# Side-chain swaps in a minibinder against an NTF2 family protein

Target, a nuclear transport factor 2 (NTF2) family protein from Paraglaciecola: MNSTHTIEQVMVVLESYFDGLYHADSNILAPLFHSDARYVNTVAGDYMNYSMSEYLSTVKERKSPASLAQSRCDNVISIEIDGESMCFAKLSMMMLGREYLDYLTLIFSDGRWQIVSKVFSYKAIKGGL

Starting binder, 70 residues: MSERNKLFLKLLSLVQKALEEVEEEIKEKEEEEDEKEKEDKEEEKRRLEAFLLKILAKKSGIWIRIFRSQ

The two are predicted to dock like this:
């Protein structure tokens, strides 16, 4: 077992995650998620707790940052791993006038790293302008 | 992908290469050494890995933590 190999595999998943969000592409996003995954918006007044199918449906309904020619602004803040079984990743990104903080929990299942929990918050970007 | 992420992956590749060289040295010695010496060298490798990952985090700005169950 090699921790750097696990970190590399997780980074590949996170890159696809950022790409899927930037393009609002459910075909990119769907295989990254475990079938039991939960999507949770924690912002007061905007709470939601969706299944993966519900989440992917919302992705299909929005305009992508790419279609609006927005600059990519996505970052990995931290990665915490437990061998080849569990990983917790903190991510930030700016999309569609909001700054997001995403907490992802990933597990190694069916020979690959899959997201089982996306819990996030956001704030409006000042001067929406 | 951000420039930090690109730097991170480049540095990670160098860390992997360094750890592979240490692993090859350990395998060359295992034929001549007893169980205690083998255990000591595996612990040295784990300590080196932790050290290199700490440097990687400092240079990239990406925080990394490895939990190791007993």
């Amino acid at each position: 077992m090699n921790s750097t190999h696990t970190i590399e595999q997780v980074m590949v998943v996170l890159e696809s995650y950022f790409d899927g969000l930037y393009h609002a592409d459910s075909n990119i996003l769907a295989p990254l998620f475990h079938s039991d995954a939960r999507y949770v918006n924690t912002v007061a007044g905007d709470y939601m707790n969706y299944s993966m199918s519900e989440y992917l449906s919302t992705v299909k309904e929005r305009k992508s940052p790419a279609s609006l020619a927005q600059s990519r602004c996505d970052n990995v803040i931290s990665i915490e791993i437990d061998g080849e079984s569990m990983c917790f990743a903190k991510l930030s990104m700016m999309m569609l006038g909001r700054e997001y903080l995403d907490y992802l929990t990933l597990i190694f299942s069916d020979g690959r790293w899959q997201i089982v929990s996306k819990v996030f918050s956001y704030k409006a970007i000042k001067g929406g302008l | 992908m951000s420039e930090r992420n690109k730097l991170f992956l480049k540095l990670l590749s160098l860390v992997q290469k360094a750890l592979e060289e240490v692993e090859e040295e350990i395998k060359e010695k295992e034929e001549e050494e007893d169980e205690k010496e083998k255990e000591d060298k595996e612990e040295e490798k784990r300590r080196l890995e932790a050290f290199l990952l700490k440097i990687l985090a400092k240079k990239s700005g990406i925080w990394i933590r490895i939990f190791r169950s007993q």

The site combined the target's N-terminal helix with its strand running from D74 to D82. In the starting model, the binder's first helix laid F8, L9 and L12 against the target helix around I7 and M11. Binder residues 63 to 67 paired with the target strand through backbone hydrogen bonds.

All structures and binding changes here came from a prediction model, not from measurement.

## 1. I64→L + R65→E

With I64→L + R65→E, the binder was predicted to bind about as before. Leucine settled against target I7 and I79, which isoleucine had only grazed. Position 65 kept its backbone bonds to target I79 and I81 despite the charge reversal. The starting design stayed.

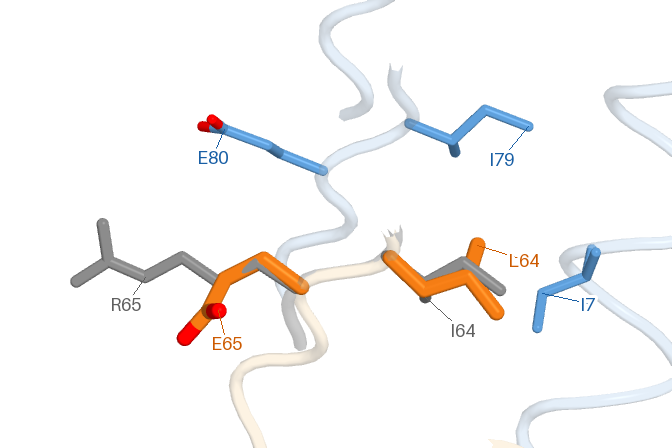
I64→L + R65→E near target I7, I79 and E80, with old side chains gray, new ones orange and target residues blue. These views use one predicted model apiece and draw its polar contacts as dashes; the text follows the consensus of the predictions, so the two can differ.

## 2. Q16→M + I66→M

The Q16→M + I66→M mutant gripped about the same in the model. M16 gave up glutamine's hydrogen bonds to target T4 and E8 but rested on E8, while M66 additionally reached target I7. Losses and gains may have cancelled, and neither swap was kept.

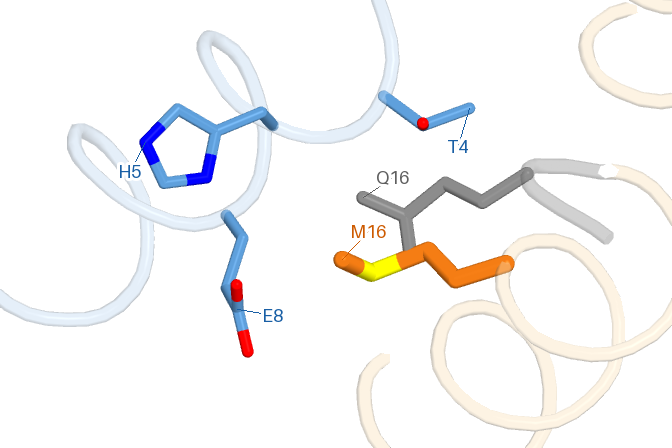
Q16→M beside target T4, H5 and E8.

## 3. F67→H + R68→Y

Predicted engagement persisted unchanged with F67→H + R68→Y. Histidine added hydrogen bonds to target E80 and the G83 backbone, while position 68 still only brushed target S3. Elsewhere, binder Q16 lost its bond to target T4. The pair was set aside.

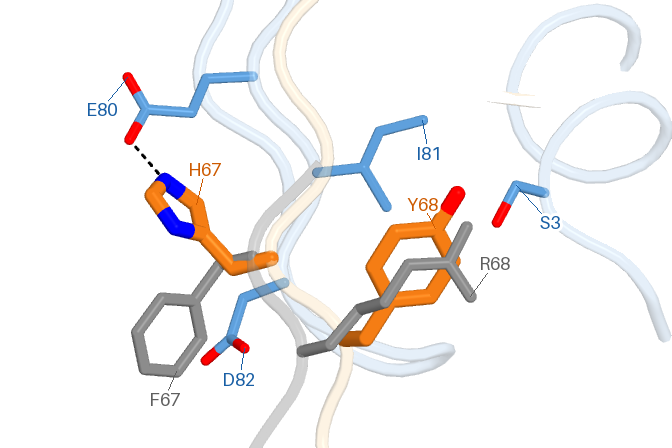
F67→H + R68→Y with target S3, E80, I81 and D82.

## 4. F8→Y

F8→Y was a setback for predicted binding, and the model could no longer place the binder reliably. Phenylalanine had lain on target I7 and M11. Tyrosine adds only a hydroxyl, which probably found neither room nor a partner on that greasy patch.

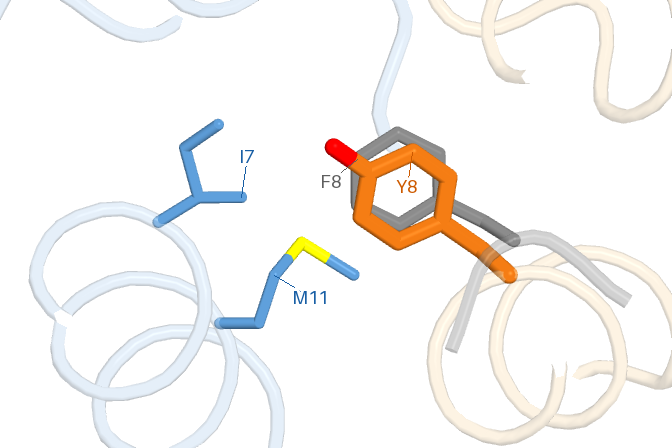
F8→Y against target I7 and M11.

## 5. L12→I

Once L12→I was in place, computed binding was essentially as before. Isoleucine covered the same target residues, T4, I7 and E8, so either aliphatic shape seemed acceptable. Binder Q16 lost its hydrogen bonds while E49 gained bonds to target T4. Leucine stayed.

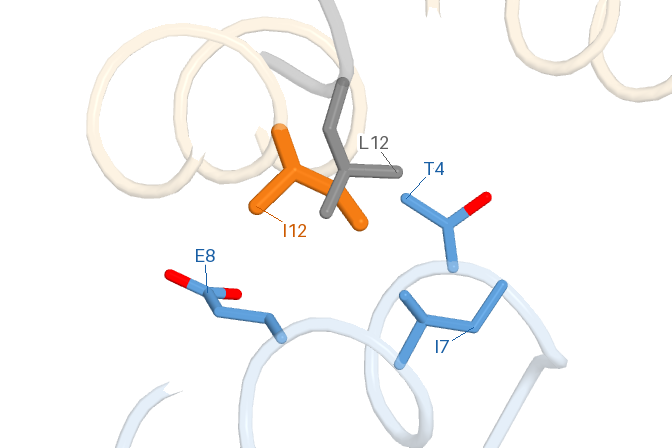
L12→I among target T4, I7 and E8.

## 6. R65→L

With R65→L, the modelled grip was about the same. Leucine lay on target E80 as arginine had, and the strand pairing held, as one might expect of bonds made by the backbone. The positive charge looked dispensable, but the swap was not kept.

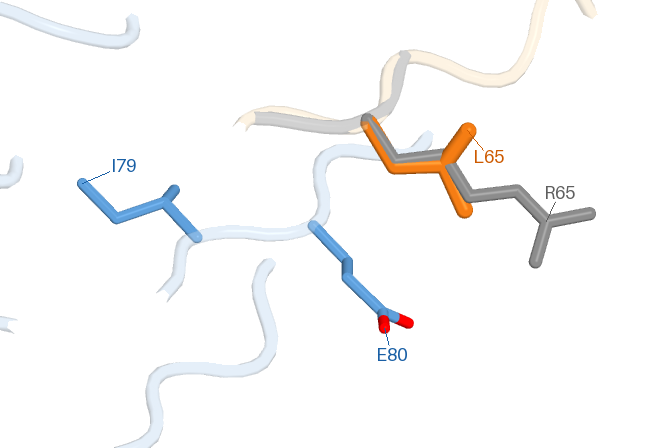
R65→L beside target I79 and E80.

## 7. L12→E

Predicted engagement waned with L12→E, and no dependable pose emerged. The swap put a carboxylate where leucine had covered target I7, next to acidic target E8. Since isoleucine had been tolerated, lost hydrophobic contact and charge repulsion were the likely causes.

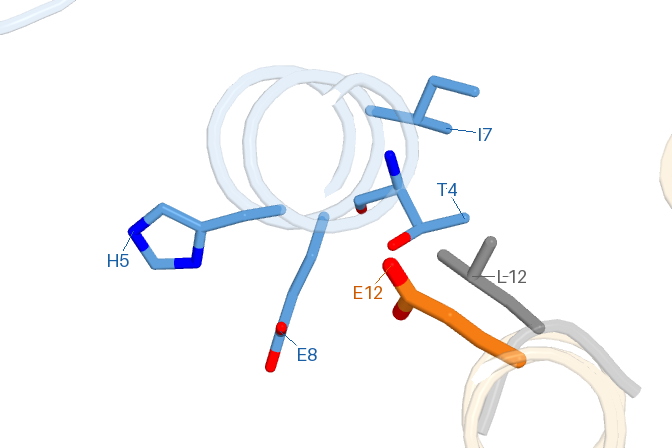
L12→E near target T4, H5, I7 and E8.

## 8. W63→E

W63→E was an improvement for predicted binding and gave the best design so far. The contacts did not explain it: glutamate made the same backbone bonds to target I77 and I79 and still touched S78. Perhaps a bulky indole was poorly suited to lying beside that small polar residue.

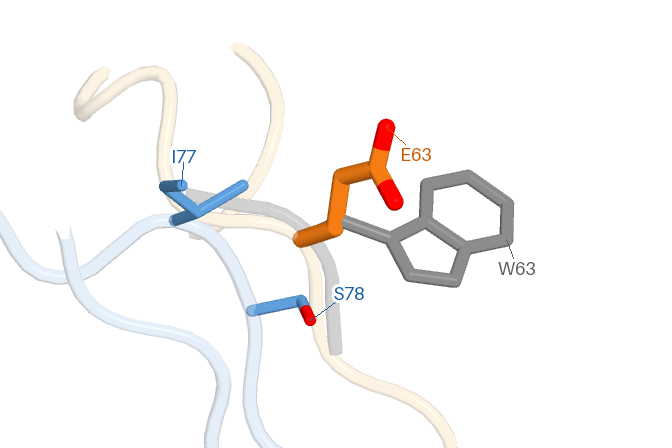
W63→E alongside target I77 and S78.

## 9. L9→F

Once L9→F was added, the binder was predicted to bind more tightly, and the swap was carried forward. Leucine had rested on target M11 alone, whereas phenylalanine spanned M11 and V12. The ring presumably covered more of the helix's hydrophobic face, although binder N5 lost its contact with M11.

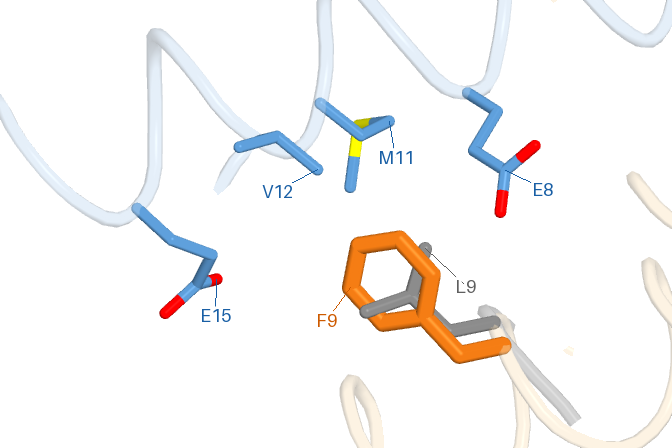
L9→F facing target E8, M11, V12 and E15.

## 10. L19→H

With L19→H, the predicted grip was far worse and the pose became uncertain. Leucine had hardly touched target T4, so direct contacts offered little explanation. It may have supported the binder's own helix packing, which a polar ring could have upset.

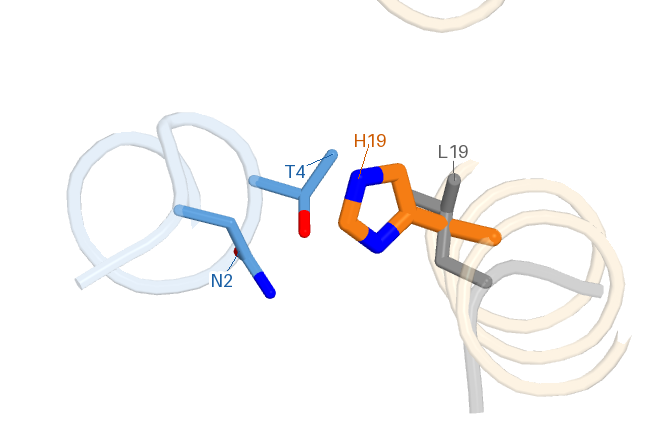
L19→H near target N2 and T4.

## 11. Q16→Y + I64→F

Computed engagement weakened with Q16→Y + I64→F, and the binder shifted. Y16 spread over target S3, T4 and I7 but lost the bond to E8, while F64 additionally reached target I81. Binder F8, F9 and L12 each lost contact with part of the target helix. The added bulk may have displaced them, though neither swap could be blamed individually.

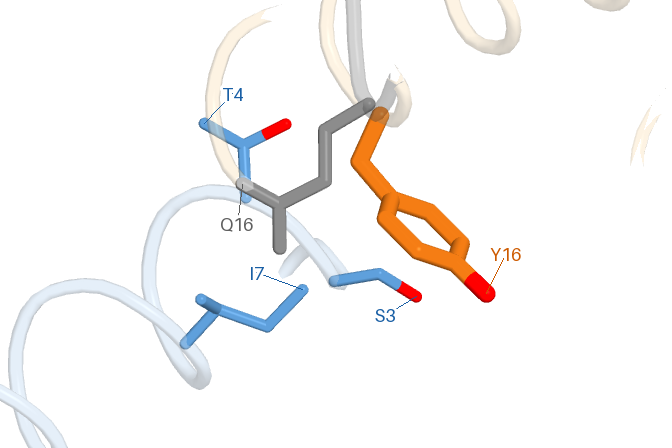
Q16→Y with target S3, T4 and I7, the old binder laid onto the new pose.

## 12. R65→I + F67→H

R65→I + F67→H improved predicted binding, and both joined the best design so far. I65 preserved the strand pairing, and β-branched residues generally favor strands. H67 again bonded to target E80 and the G83 backbone. Those bonds had brought no net gain in mutant 3, in a different background, so the credit could not be divided.

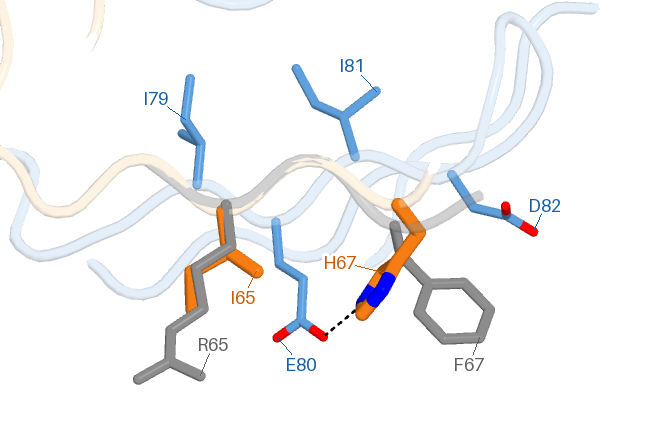
R65→I + F67→H along target I79, E80, I81 and D82.

## 13. L19→F

The L19→F mutant bound more loosely in the model and was dropped. Phenylalanine reached target N2, and binder E49 and I66 gained contacts too, so the contacts did not account for the decline. Together with the histidine result, it suggested that rings fitted this position poorly.

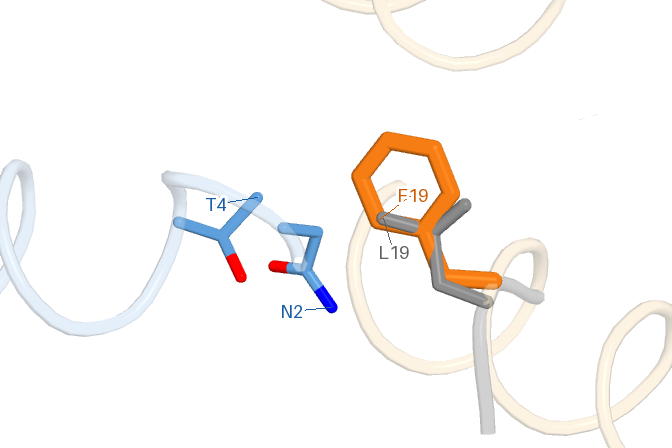
L19→F beside target N2 and T4.

## 14. E63→Q

With E63→Q, the predicted grip was about the same. Glutamine kept the backbone bonds to target I77 and I79 and the contact with S78. The negative charge was apparently unnecessary, although glutamate stayed.

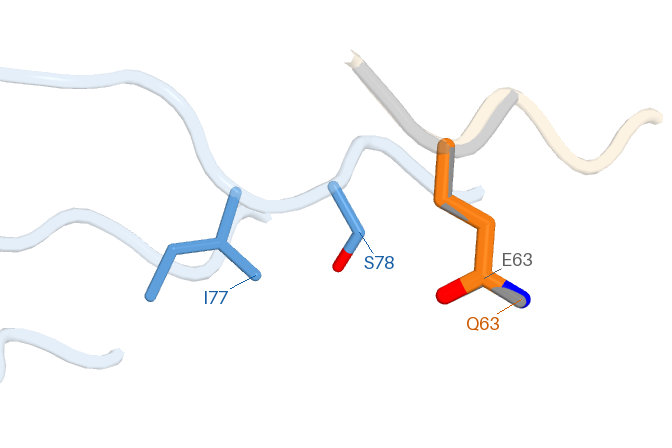
E63→Q next to target I77 and S78.

## 15. E63→K

Modelled engagement also held steady with E63→K, which made the same contacts and was not kept. Acidic, neutral and basic side chains had now performed alike, so the earlier gain probably came from replacing tryptophan with something slimmer and more polar.

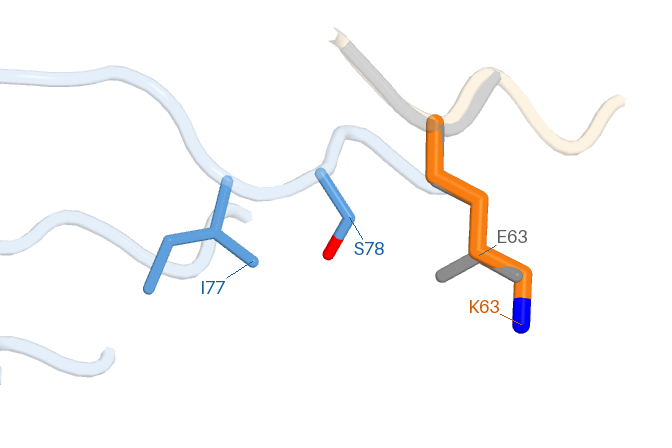
E63→K next to target I77 and S78.

## 16. N5→R

N5→R was an improvement for computed binding and was carried forward. By this stage asparagine had been hydrogen-bonding to target E15. Arginine formed salt bridges with target E15 and D74, bonded to the D74 backbone and lay against F18. Bridging helix and strand in this way apparently outweighed the like charge of nearby target R72 and the loss of binder R4's bond to target N75.

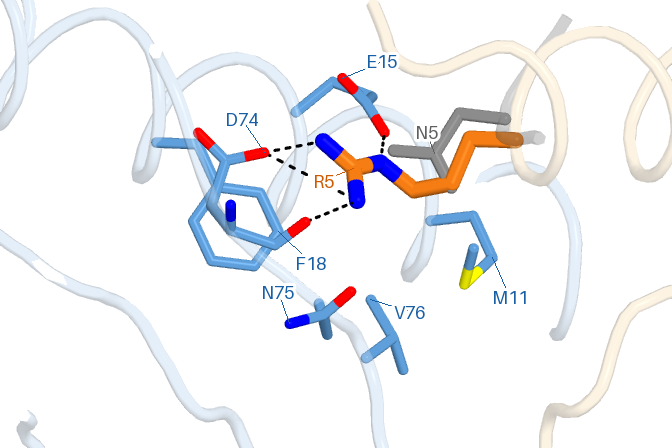
N5→R among target M11, E15, F18, D74, N75 and V76.

## 17. L14→Q

With L14→Q, the binder was predicted to bind as before. Neither residue made lasting contact with the target, which probably explained the indifference. The best design so far was unchanged.

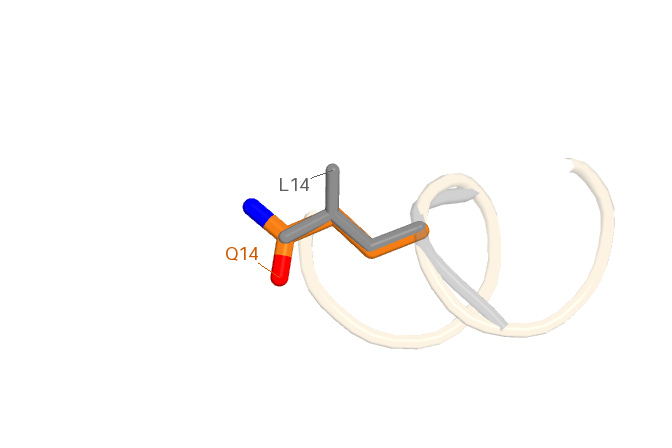
L14→Q, with no target residue close enough to be drawn.

## 18. Q16→I + E20→D

The Q16→I + E20→D mutant gripped worse in the model and was dropped. I16 touched target T4 and E8 without glutamine's hydrogen bond, while D20 gained one to target H5. Binder L19 and E49 lost contact with target N2. Both new residues are poorer helix formers than those they replaced, which may have mattered, but neither was tested alone.

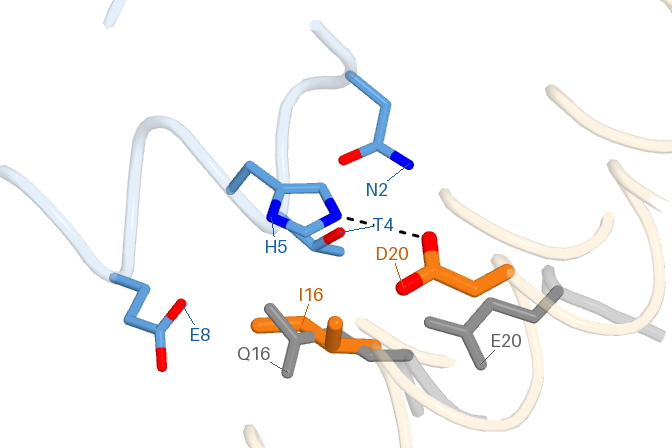
Q16→I + E20→D near target N2, T4, H5 and E8.

## The resulting design

The overall best was mutant 16, carrying N5→R + L9→F + W63→E + R65→I + F67→H. Its predicted binding was far better than the starting design's, and its interface was modelled with confidence.

Final sequence: MSERRKLFFKLLSLVQKALEEVEEEIKEKEEEEDEKEKEDKEEEKRRLEAFLLKILAKKSGIEIIIHRSQ

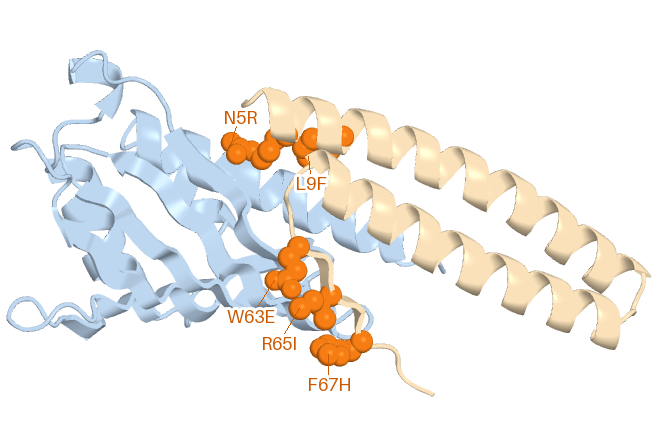
The final complex, target pale blue and binder pale orange, with side chains that differ from the start as orange spheres.

## What this target wants

Against the target helix, the predictions favored a hydrophobic face: phenylalanine at binder position 8 over I7 and M11, phenylalanine at 9 over M11 and V12, and leucine or isoleucine at 12. Beside that patch, they favored arginine at binder position 5, reaching target E15 and D74.

Along the target strand, backbone pairing from binder positions 63, 65 and 67 carried the modelled interface. Position 63 preferred a flexible polar side chain to tryptophan, regardless of charge. I65 and H67 were favored as a pair, with histidine bonding to target E80. Between them, isoleucines at 64 and 66 supplied hydrophobic contact with target I79, I7 and I81.

The predictions argued against a hydroxyl on the ring at binder position 8, an acid at 12, and histidine or phenylalanine in place of L19. Glutamine remained the safest choice at 16, although its replacements were only tested in pairs. Extra contacts alone did not ensure better predicted binding.